User: The target is bacterial translation initiation factor IF-3: MEKRYRVNWQIRAKDVRVIDPDGKQIGIMPLREALRKAEEYGLDLVEVAPNADPPVCRIMDYGKFKYIQSKKAQEAKRKQHAATQIKEIKLRPSTDEHDLQIKLRKIKEFLGDGHKTKVRIIFRGRELAHKEVGEGLMQRILQEVSGIGKPDYQPKFEGRQIVVMLSPLSSKG

The starting nanobody is: QVQLVESGGALVQPGGSLRLSCAASGFIIGFFEPRWYRQAPGKEREWVAGMKAGSSSASYEDSVKGRFTISRDDARNTVYLQMNSLKPEDTAVYYCNVKLLSNYWGQGTQVTVSS

Here is the predicted structure of the unmutated complex.
């Protein structure tokens, strides 16, 4: 649920600190005078800091502000959803070089897009006698993606597979 | 191919210093917890020092605390053991170890502390 700002006649403070559309502080004045100034600009008076003393109000186009805030909220929600959506890549210990490069590109793409990526190396038949082949493949995958992702835990052998969860690295320096 | 190769072992006098290296290939050492072990003649292999994944946090066996320092160079994919104030009882073959799905060990490097 998104909190809305008090606008114009909804503002209940007696005196307010007013900021003009350009970001300049006009000063502290009675609410009635602040409303008149907003009207002179053809804009709204928006109570942006209700807990300040006196409350801070800004003269702005509230409809445009709401639209921008809604777009930012939608974008942040999409980024959070993408970050929590887990992608999965399956391989065999016998995966050849060509197919491995395809899988690596996908893993890098998922990590670059902010997704956690589960990598599973699935053993069948005689492959189980050579677990070291699958371990080597997993470690190579970790090496290839190390600039863009890292394991959440050491790869684990579960049933007939090696599994690891990869998380994107932060790009903040 | 997962591999660990130790180097730097030598004959030194008591009170001397050595730096052992453990070069890792086929995996990224910084994602895991490298360890140093040693085995003196006639004794069982014993843990000496270890390092947590992704950090500089290290732990040491009591008899080496304050004298030995484990460290990691991620750019070189190498783990080190700086050994200072060496004593005759530090004489051993030193092994680098990491537990991936399996335990991997290097071949070992001989350290001899003798006058």
């Amino acid at each position: 649920m998104e909190k809305r700002y008090r606008v114009n006649w909804q503002i209940r403070a007696k005196d307010v600190r007013v900021i003009d559309p350009d970001g300049k502080q006009i000063g502290i004045m009675p609410l009635r005078e602040a409303l008149r100034k907003a009207e002179e600009y053809g804009l709204d008076l928006v109570e942006v800091a209700p807990n300040a003393d006196p409350p801070v109000c800004r003269i702005m186009d509230y409809g445009k502000f709401k639209y921008i805030q809604s777009k930012k909220a939608q974008e942040a929600k999409r980024k959070q959803h993408a970050a929590t959506q887990i992608k999965e890549i399956k391989l065999r210990p016998s995966t050849d070089e060509h197919d491995l490069q395809i899988k690596l590109r996908k893993i890098k793409e998922f990590l670059g897009d902010g997704h956690k990526t589960k990598v599973r190396i699935i053993f069948r038949g005689r492959e189980l006698a050579h677990k070291e082949v699958g371990e080597g493949l997993m470690q190579r995958i970790l090496q290839e993606v190390s600039g863009i992702g890292k394991p959440d835990y050491q790869p684990k052998f579960e049933g007939r597979q090696i599994v690891v969860m990869l998380s994107p690295l932060s790009s903040k320096g | 191919q997962v591999q660990l190769v130790e180097s730097g072992g030598a004959l030194v006098q008591p009170g001397g210093s050595l730096r052992l290296s453990c070069a890792a290939s086929g995996f990224i050492i910084g994602f895991f917890e490298p360890r140093w072990y040693r085995q003196a003649p006639g004794k069982e292999r014993e843990w000496v020092a270890g390092m947590k994944a992704g950090s500089s946090s290290a732990s040491y066996e009591d008899s080496v605390k304050g004298r030995f320092t484990i460290s990691r160079d991620d750019a070189r994919n190498t783990v080190y053991l700086q050994m200072n104030s060496l004593k005759p009882e530090d004489t051993a073959v030193y092994y680098c170890n990491v537990k991936l799905l399996s335990n991997y060990w290097g071949q070992g490097t001989q350290v001899t502390v003798s006058s």

How does it sit?

Reply: It lies across a target helix and the neighboring strands and loop. In CDR1, Phe27 rests on Gln139, Ile28 on Gln143, Phe31 on a patch around Leu142, and Phe32 between Gln139 and Pro155. In CDR3, Leu100, Leu101 and Tyr104 gather around Glu135.

Numbering runs sequentially along each chain, with no antibody scheme, and every residue above 130 belongs to the target. All structures and effects here come from computation, not experiment.

User: What does Y104F do?

Reply: Tyr104 lies against Glu135 and hydrogen bonds to it. Removing its hydroxyl is computed to be neutral, so the parent stays. Phe104 only grazes Glu135, while the Lys99 backbone gains a hydrogen bond to Gln154. The tyrosine's bond seems dispensable here.

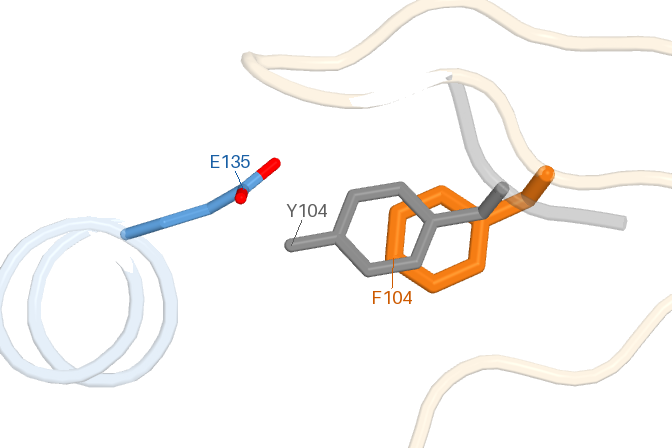
Y104F beside Glu135, with the old side chain gray, the new one orange and target residues blue. In every panel, a dashed line is a polar contact in that particular model; only those that persist from model to model count as bonds in the text.

User: And G26D, in CDR1?

Reply: Gly26 just brushes Gln139 and Gln143. The mutation is expected to hurt. Aspartate adds no real contact, and although Lys99 bonds to Gln154, Leu101 leaves Lys156. The loop may prefer glycine's flexibility, but the contacts don't settle it.

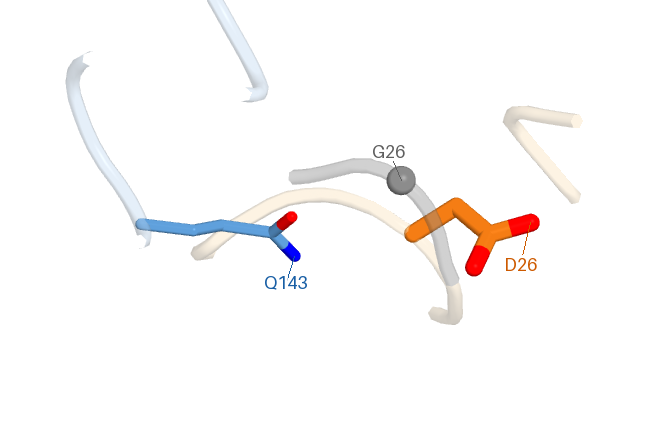
G26D near Gln143.

User: What about S102D/Y104F?

Reply: Ser102 sits at the fringe of Glu135, Tyr104's partner. The pair underperforms badly in silico, with no reliable placement on the target. Since Y104F alone is neutral, suspicion falls on Asp102, whose negative charge would repel the glutamate.

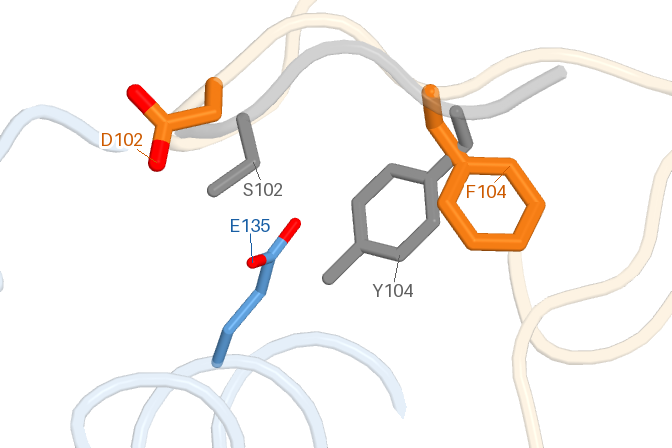
S102D/Y104F beside Glu135.

User: How does F27S/F31D fare?

Reply: Phe27 covers Gln139, and Phe31 lies on Leu142, Ser146, Lys150 and Pro151. Replacing both is computed to be strongly unfavorable, and the complex becomes uncertain. Small polar groups probably cannot cover these surfaces as rings do, though neither mutation is tested alone.

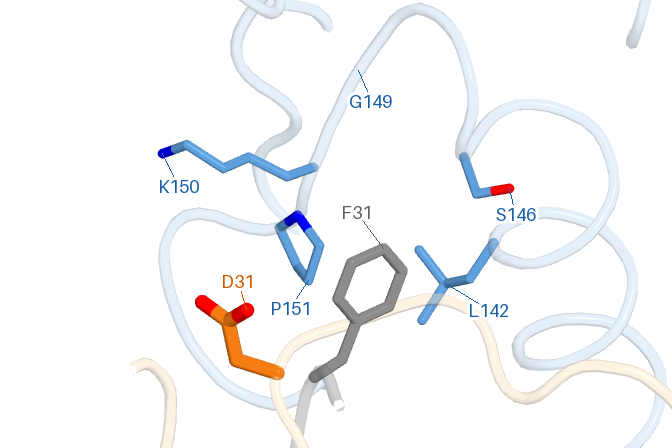
F31D, laid onto the parent's pose, with Leu142, Ser146, Lys150 and Pro151.

User: And F31W/L101D?

Reply: Phe31 fills the Leu142 patch. Leu101 touches Glu135, Lys156, Phe157 and Ile162, and its backbone hydrogen bonds to Glu135. This variant is expected to hurt greatly, and no dependable pose emerges. Tryptophan may be too bulky, or aspartate may be ill suited between a glutamate and hydrophobic side chains.

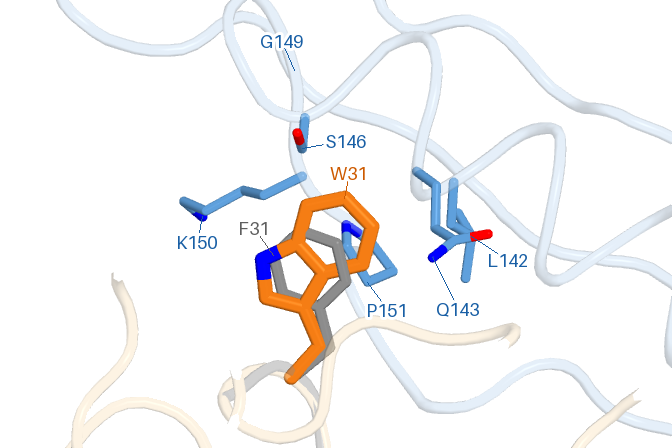
F31W, laid onto the parent's pose, with Leu142, Ser146, Lys150 and Pro151.

User: What happens with Y104G?

Reply: This strips away the whole side chain that meets Glu135. It is computed to be highly unfavorable, leaving the nanobody without a settled position. Given that phenylalanine is tolerated, the ring probably matters more than the hydroxyl, perhaps by supporting CDR3.

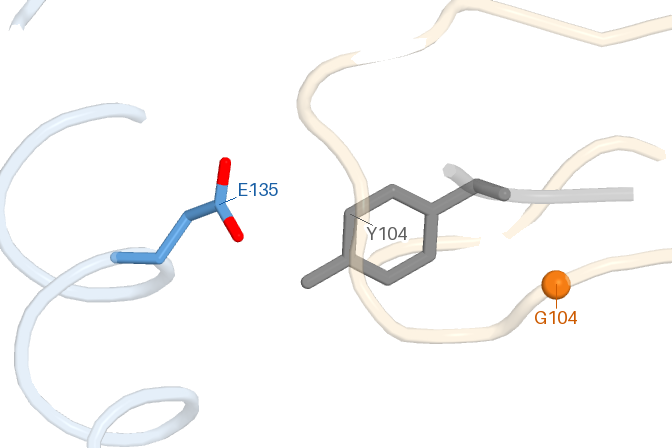
Y104G, laid onto the parent's pose, near Glu135.

User: What about L101P?

Reply: Leu101 bonds to Glu135 through its backbone and reaches Lys156, Phe157 and Ile162. Proline outperforms it in silico, and this variant becomes the parent. Pro101 contacts Glu135, Pro155, Lys156 and Phe157. It has no amide hydrogen to donate, but Ser102 now bonds to Glu135 through both backbone and side chain, while Leu100 leaves that residue. Proline plausibly sets the loop in a shape that presents the serine.

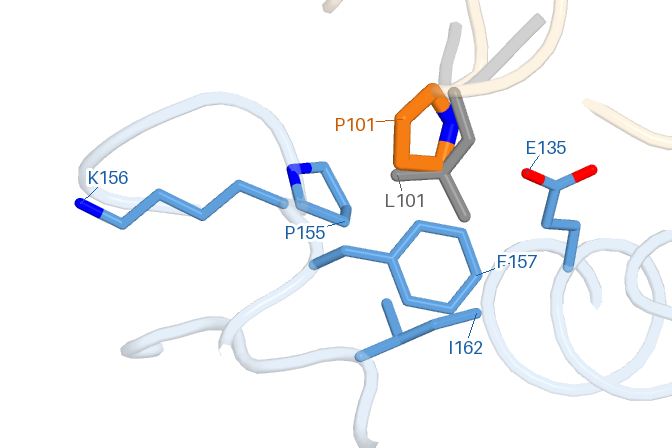
L101P with Glu135, Pro155, Lys156, Phe157 and Ile162.

User: And A53R, in CDR2?

Reply: Ala53 scarcely reaches Gln154. The mutation is expected to help and is carried forward. Arg53 hydrogen bonds to the backbone of Pro151 and Asp152 and lies along Tyr153 and Gln154, while the binder's Glu33 gains a backbone bond to Gln154. Arginine's reach likely lets it use carbonyls that alanine cannot.

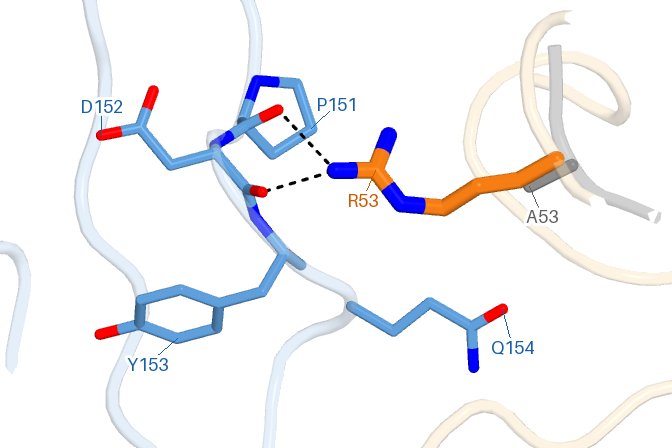
A53R with Pro151, Asp152, Tyr153 and Gln154.

User: How about S102V?

Reply: In this parent, Ser102 holds Glu135 with its backbone and hydroxyl. Valine underperforms severely in silico, and the docking is no longer trustworthy. It cannot make the side-chain bond, and its branching may crowd the glutamate.

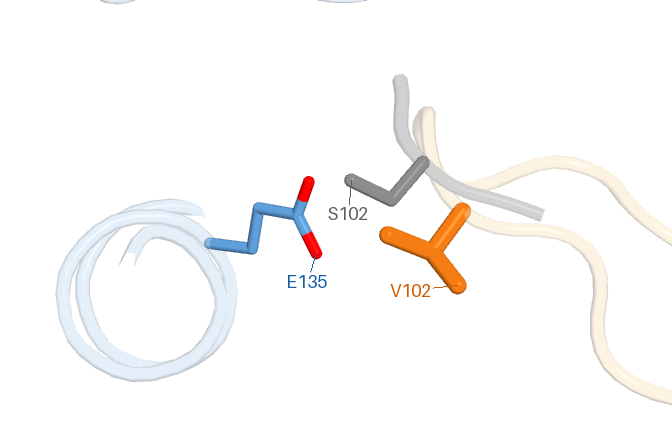
S102V beside Glu135.

User: What does K99R change?

Reply: Lys99, in CDR3, makes only glancing contact with Gln154. The swap makes no appreciable computed difference and is not kept. Arginine stays just as peripheral, with the same charge.

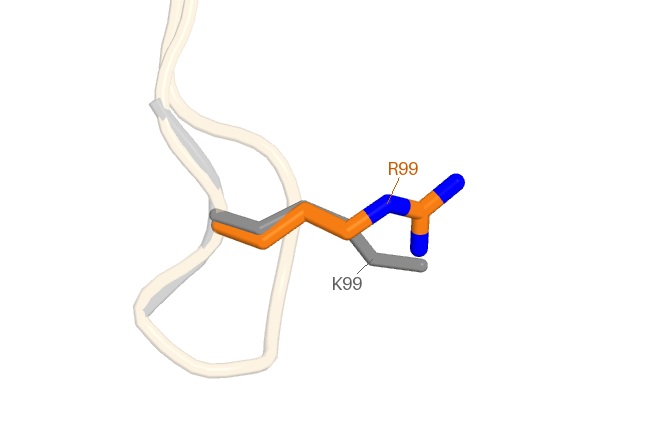
K99R, with no target residue close enough to be drawn.

User: And F32D?

Reply: Phe32 bridges Gln139 and Leu142 on the helix to Gln154 and Pro155 on the loop. Aspartate is expected to hurt a great deal, and no convincing complex forms in the model. A short, charged group would likely leave a gap there and be costly to bury.

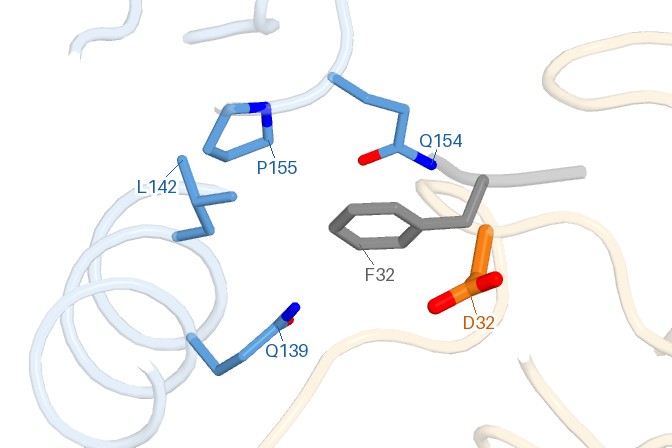
F32D with Gln139, Leu142, Gln154 and Pro155.

User: What about F31Y/R53P?

Reply: Phe31 occupies the Leu142 patch, and Arg53 bonds to the backbone of Pro151 and Asp152. Together the mutations are computed to be favorable, making this the new parent. Tyr31 keeps Leu142, Lys150 and Pro151 but loses Ser146. Pro53 hardly meets Gln154, and the bonds from Arg53 and Glu33 disappear. The contacts don't explain the gain. Proline might stiffen CDR2, but neither mutation can be credited alone.

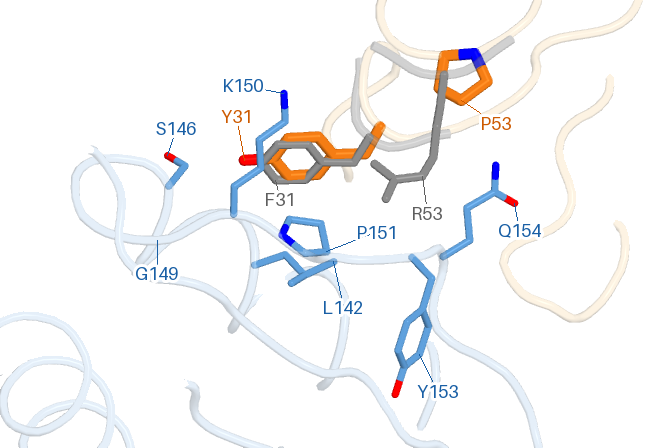
F31Y/R53P with Leu142, Ser146, Lys150, Pro151, Tyr153 and Gln154.

User: How does Y104L do?

Reply: Tyr104 now rests on Glu132 as well as Glu135, keeping its hydrogen bond. Leucine underperforms in silico. It finds no stable target contact, and Leu100 slips off Gln139, although Val2 reaches Gln139 and Glu33 regains its bond to Gln154. With the phenylalanine and glycine results, this suggests that a flat ring serves better than aliphatic bulk.

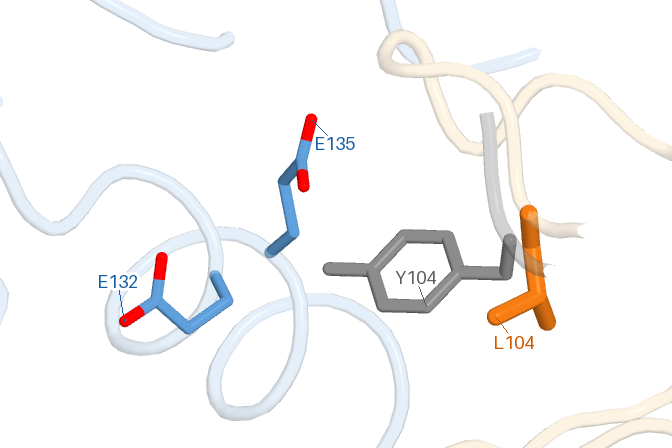
Y104L with Glu132 and Glu135.

User: And P101T/S102N?

Reply: Pro101 sits against Glu135, Lys156 and Phe157, and Ser102 bonds twice to Glu135. Changing both is computed to be very unfavorable. Yet Thr101 makes backbone and side-chain bonds to Glu135 and touches Phe157 and Ile162, Asn102 keeps a backbone bond, and Leu100 returns to Glu135. With the glutamate still well engaged, the cost may lie in losing proline's rigidity, serine's fit, or both.

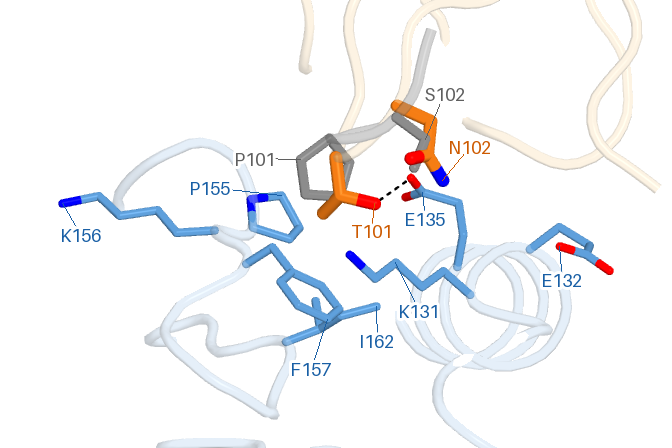
P101T/S102N with Glu132, Glu135, Lys156, Phe157 and Ile162.

User: What about Y31F/P101L?

Reply: Tyr31 covers Leu142, Lys150 and Pro151, while Pro101 lies between Glu135 and Phe157. Restoring the starting residues is expected to hurt substantially. Both recover their original contacts, but Ser102 loses both bonds to Glu135. That mirrors L101P and points to proline's role, though losing the tyrosine may contribute too.

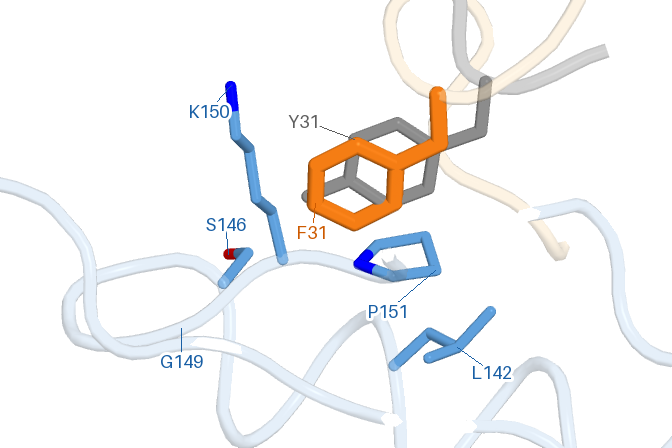
Y31F with Leu142, Ser146, Lys150 and Pro151.

User: And F27D?

Reply: Phe27 leans on Gln139. In silico, aspartate underperforms by a wide margin, and the model cannot place the nanobody with confidence. As F27S/F31D hinted, this position seems to need a large nonpolar side chain, whether to cover the helix or to shape CDR1.

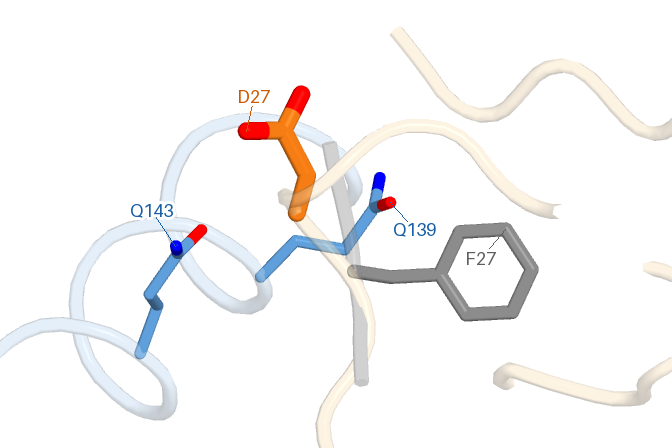
F27D with Gln139 and Gln143.

User: Which design is best overall?

Reply: The one carrying F31Y/A53P/L101P relative to the start, which it far outperforms in silico, with a confidently predicted interface: QVQLVESGGALVQPGGSLRLSCAASGFIIGYFEPRWYRQAPGKEREWVAGMKPGSSSASYEDSVKGRFTISRDDARNTVYLQMNSLKPEDTAVYYCNVKLPSNYWGQGTQVTVSS

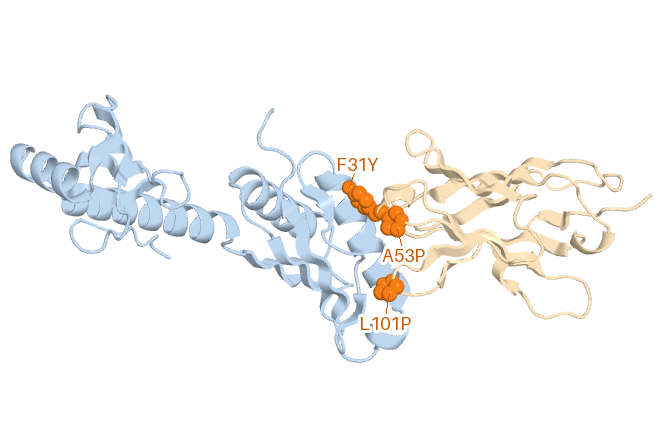
The final complex, with the target pale blue, the binder pale orange and side chains that differ from the start as orange spheres.

User: So what does this target want from a binder?

Reply: The predictions favor aromatic CDR1 side chains along the helix: Phe27 on Gln139, Tyr31 on Leu142, Lys150 and Pro151, and Phe32 between Gln139 and Pro155. Ile28 and Leu100 add contacts with Gln143 and Gln139, though neither is varied.

Around Glu135, they favor Pro101 against Lys156 and Phe157, Ser102 donating hydrogen bonds, and an aromatic ring at 104. At binder position 53, arginine improves on alanine, while proline is supported only together with Tyr31. Position 99 accepts lysine or arginine.

They disfavor shrinking the aromatic residues, replacing Ser102 with valine, and adding aspartate at this interface. Every variant that introduces one, at 26, 27, 31, 32, 101 or 102, is computed to be unfavorable, though some carry a second mutation.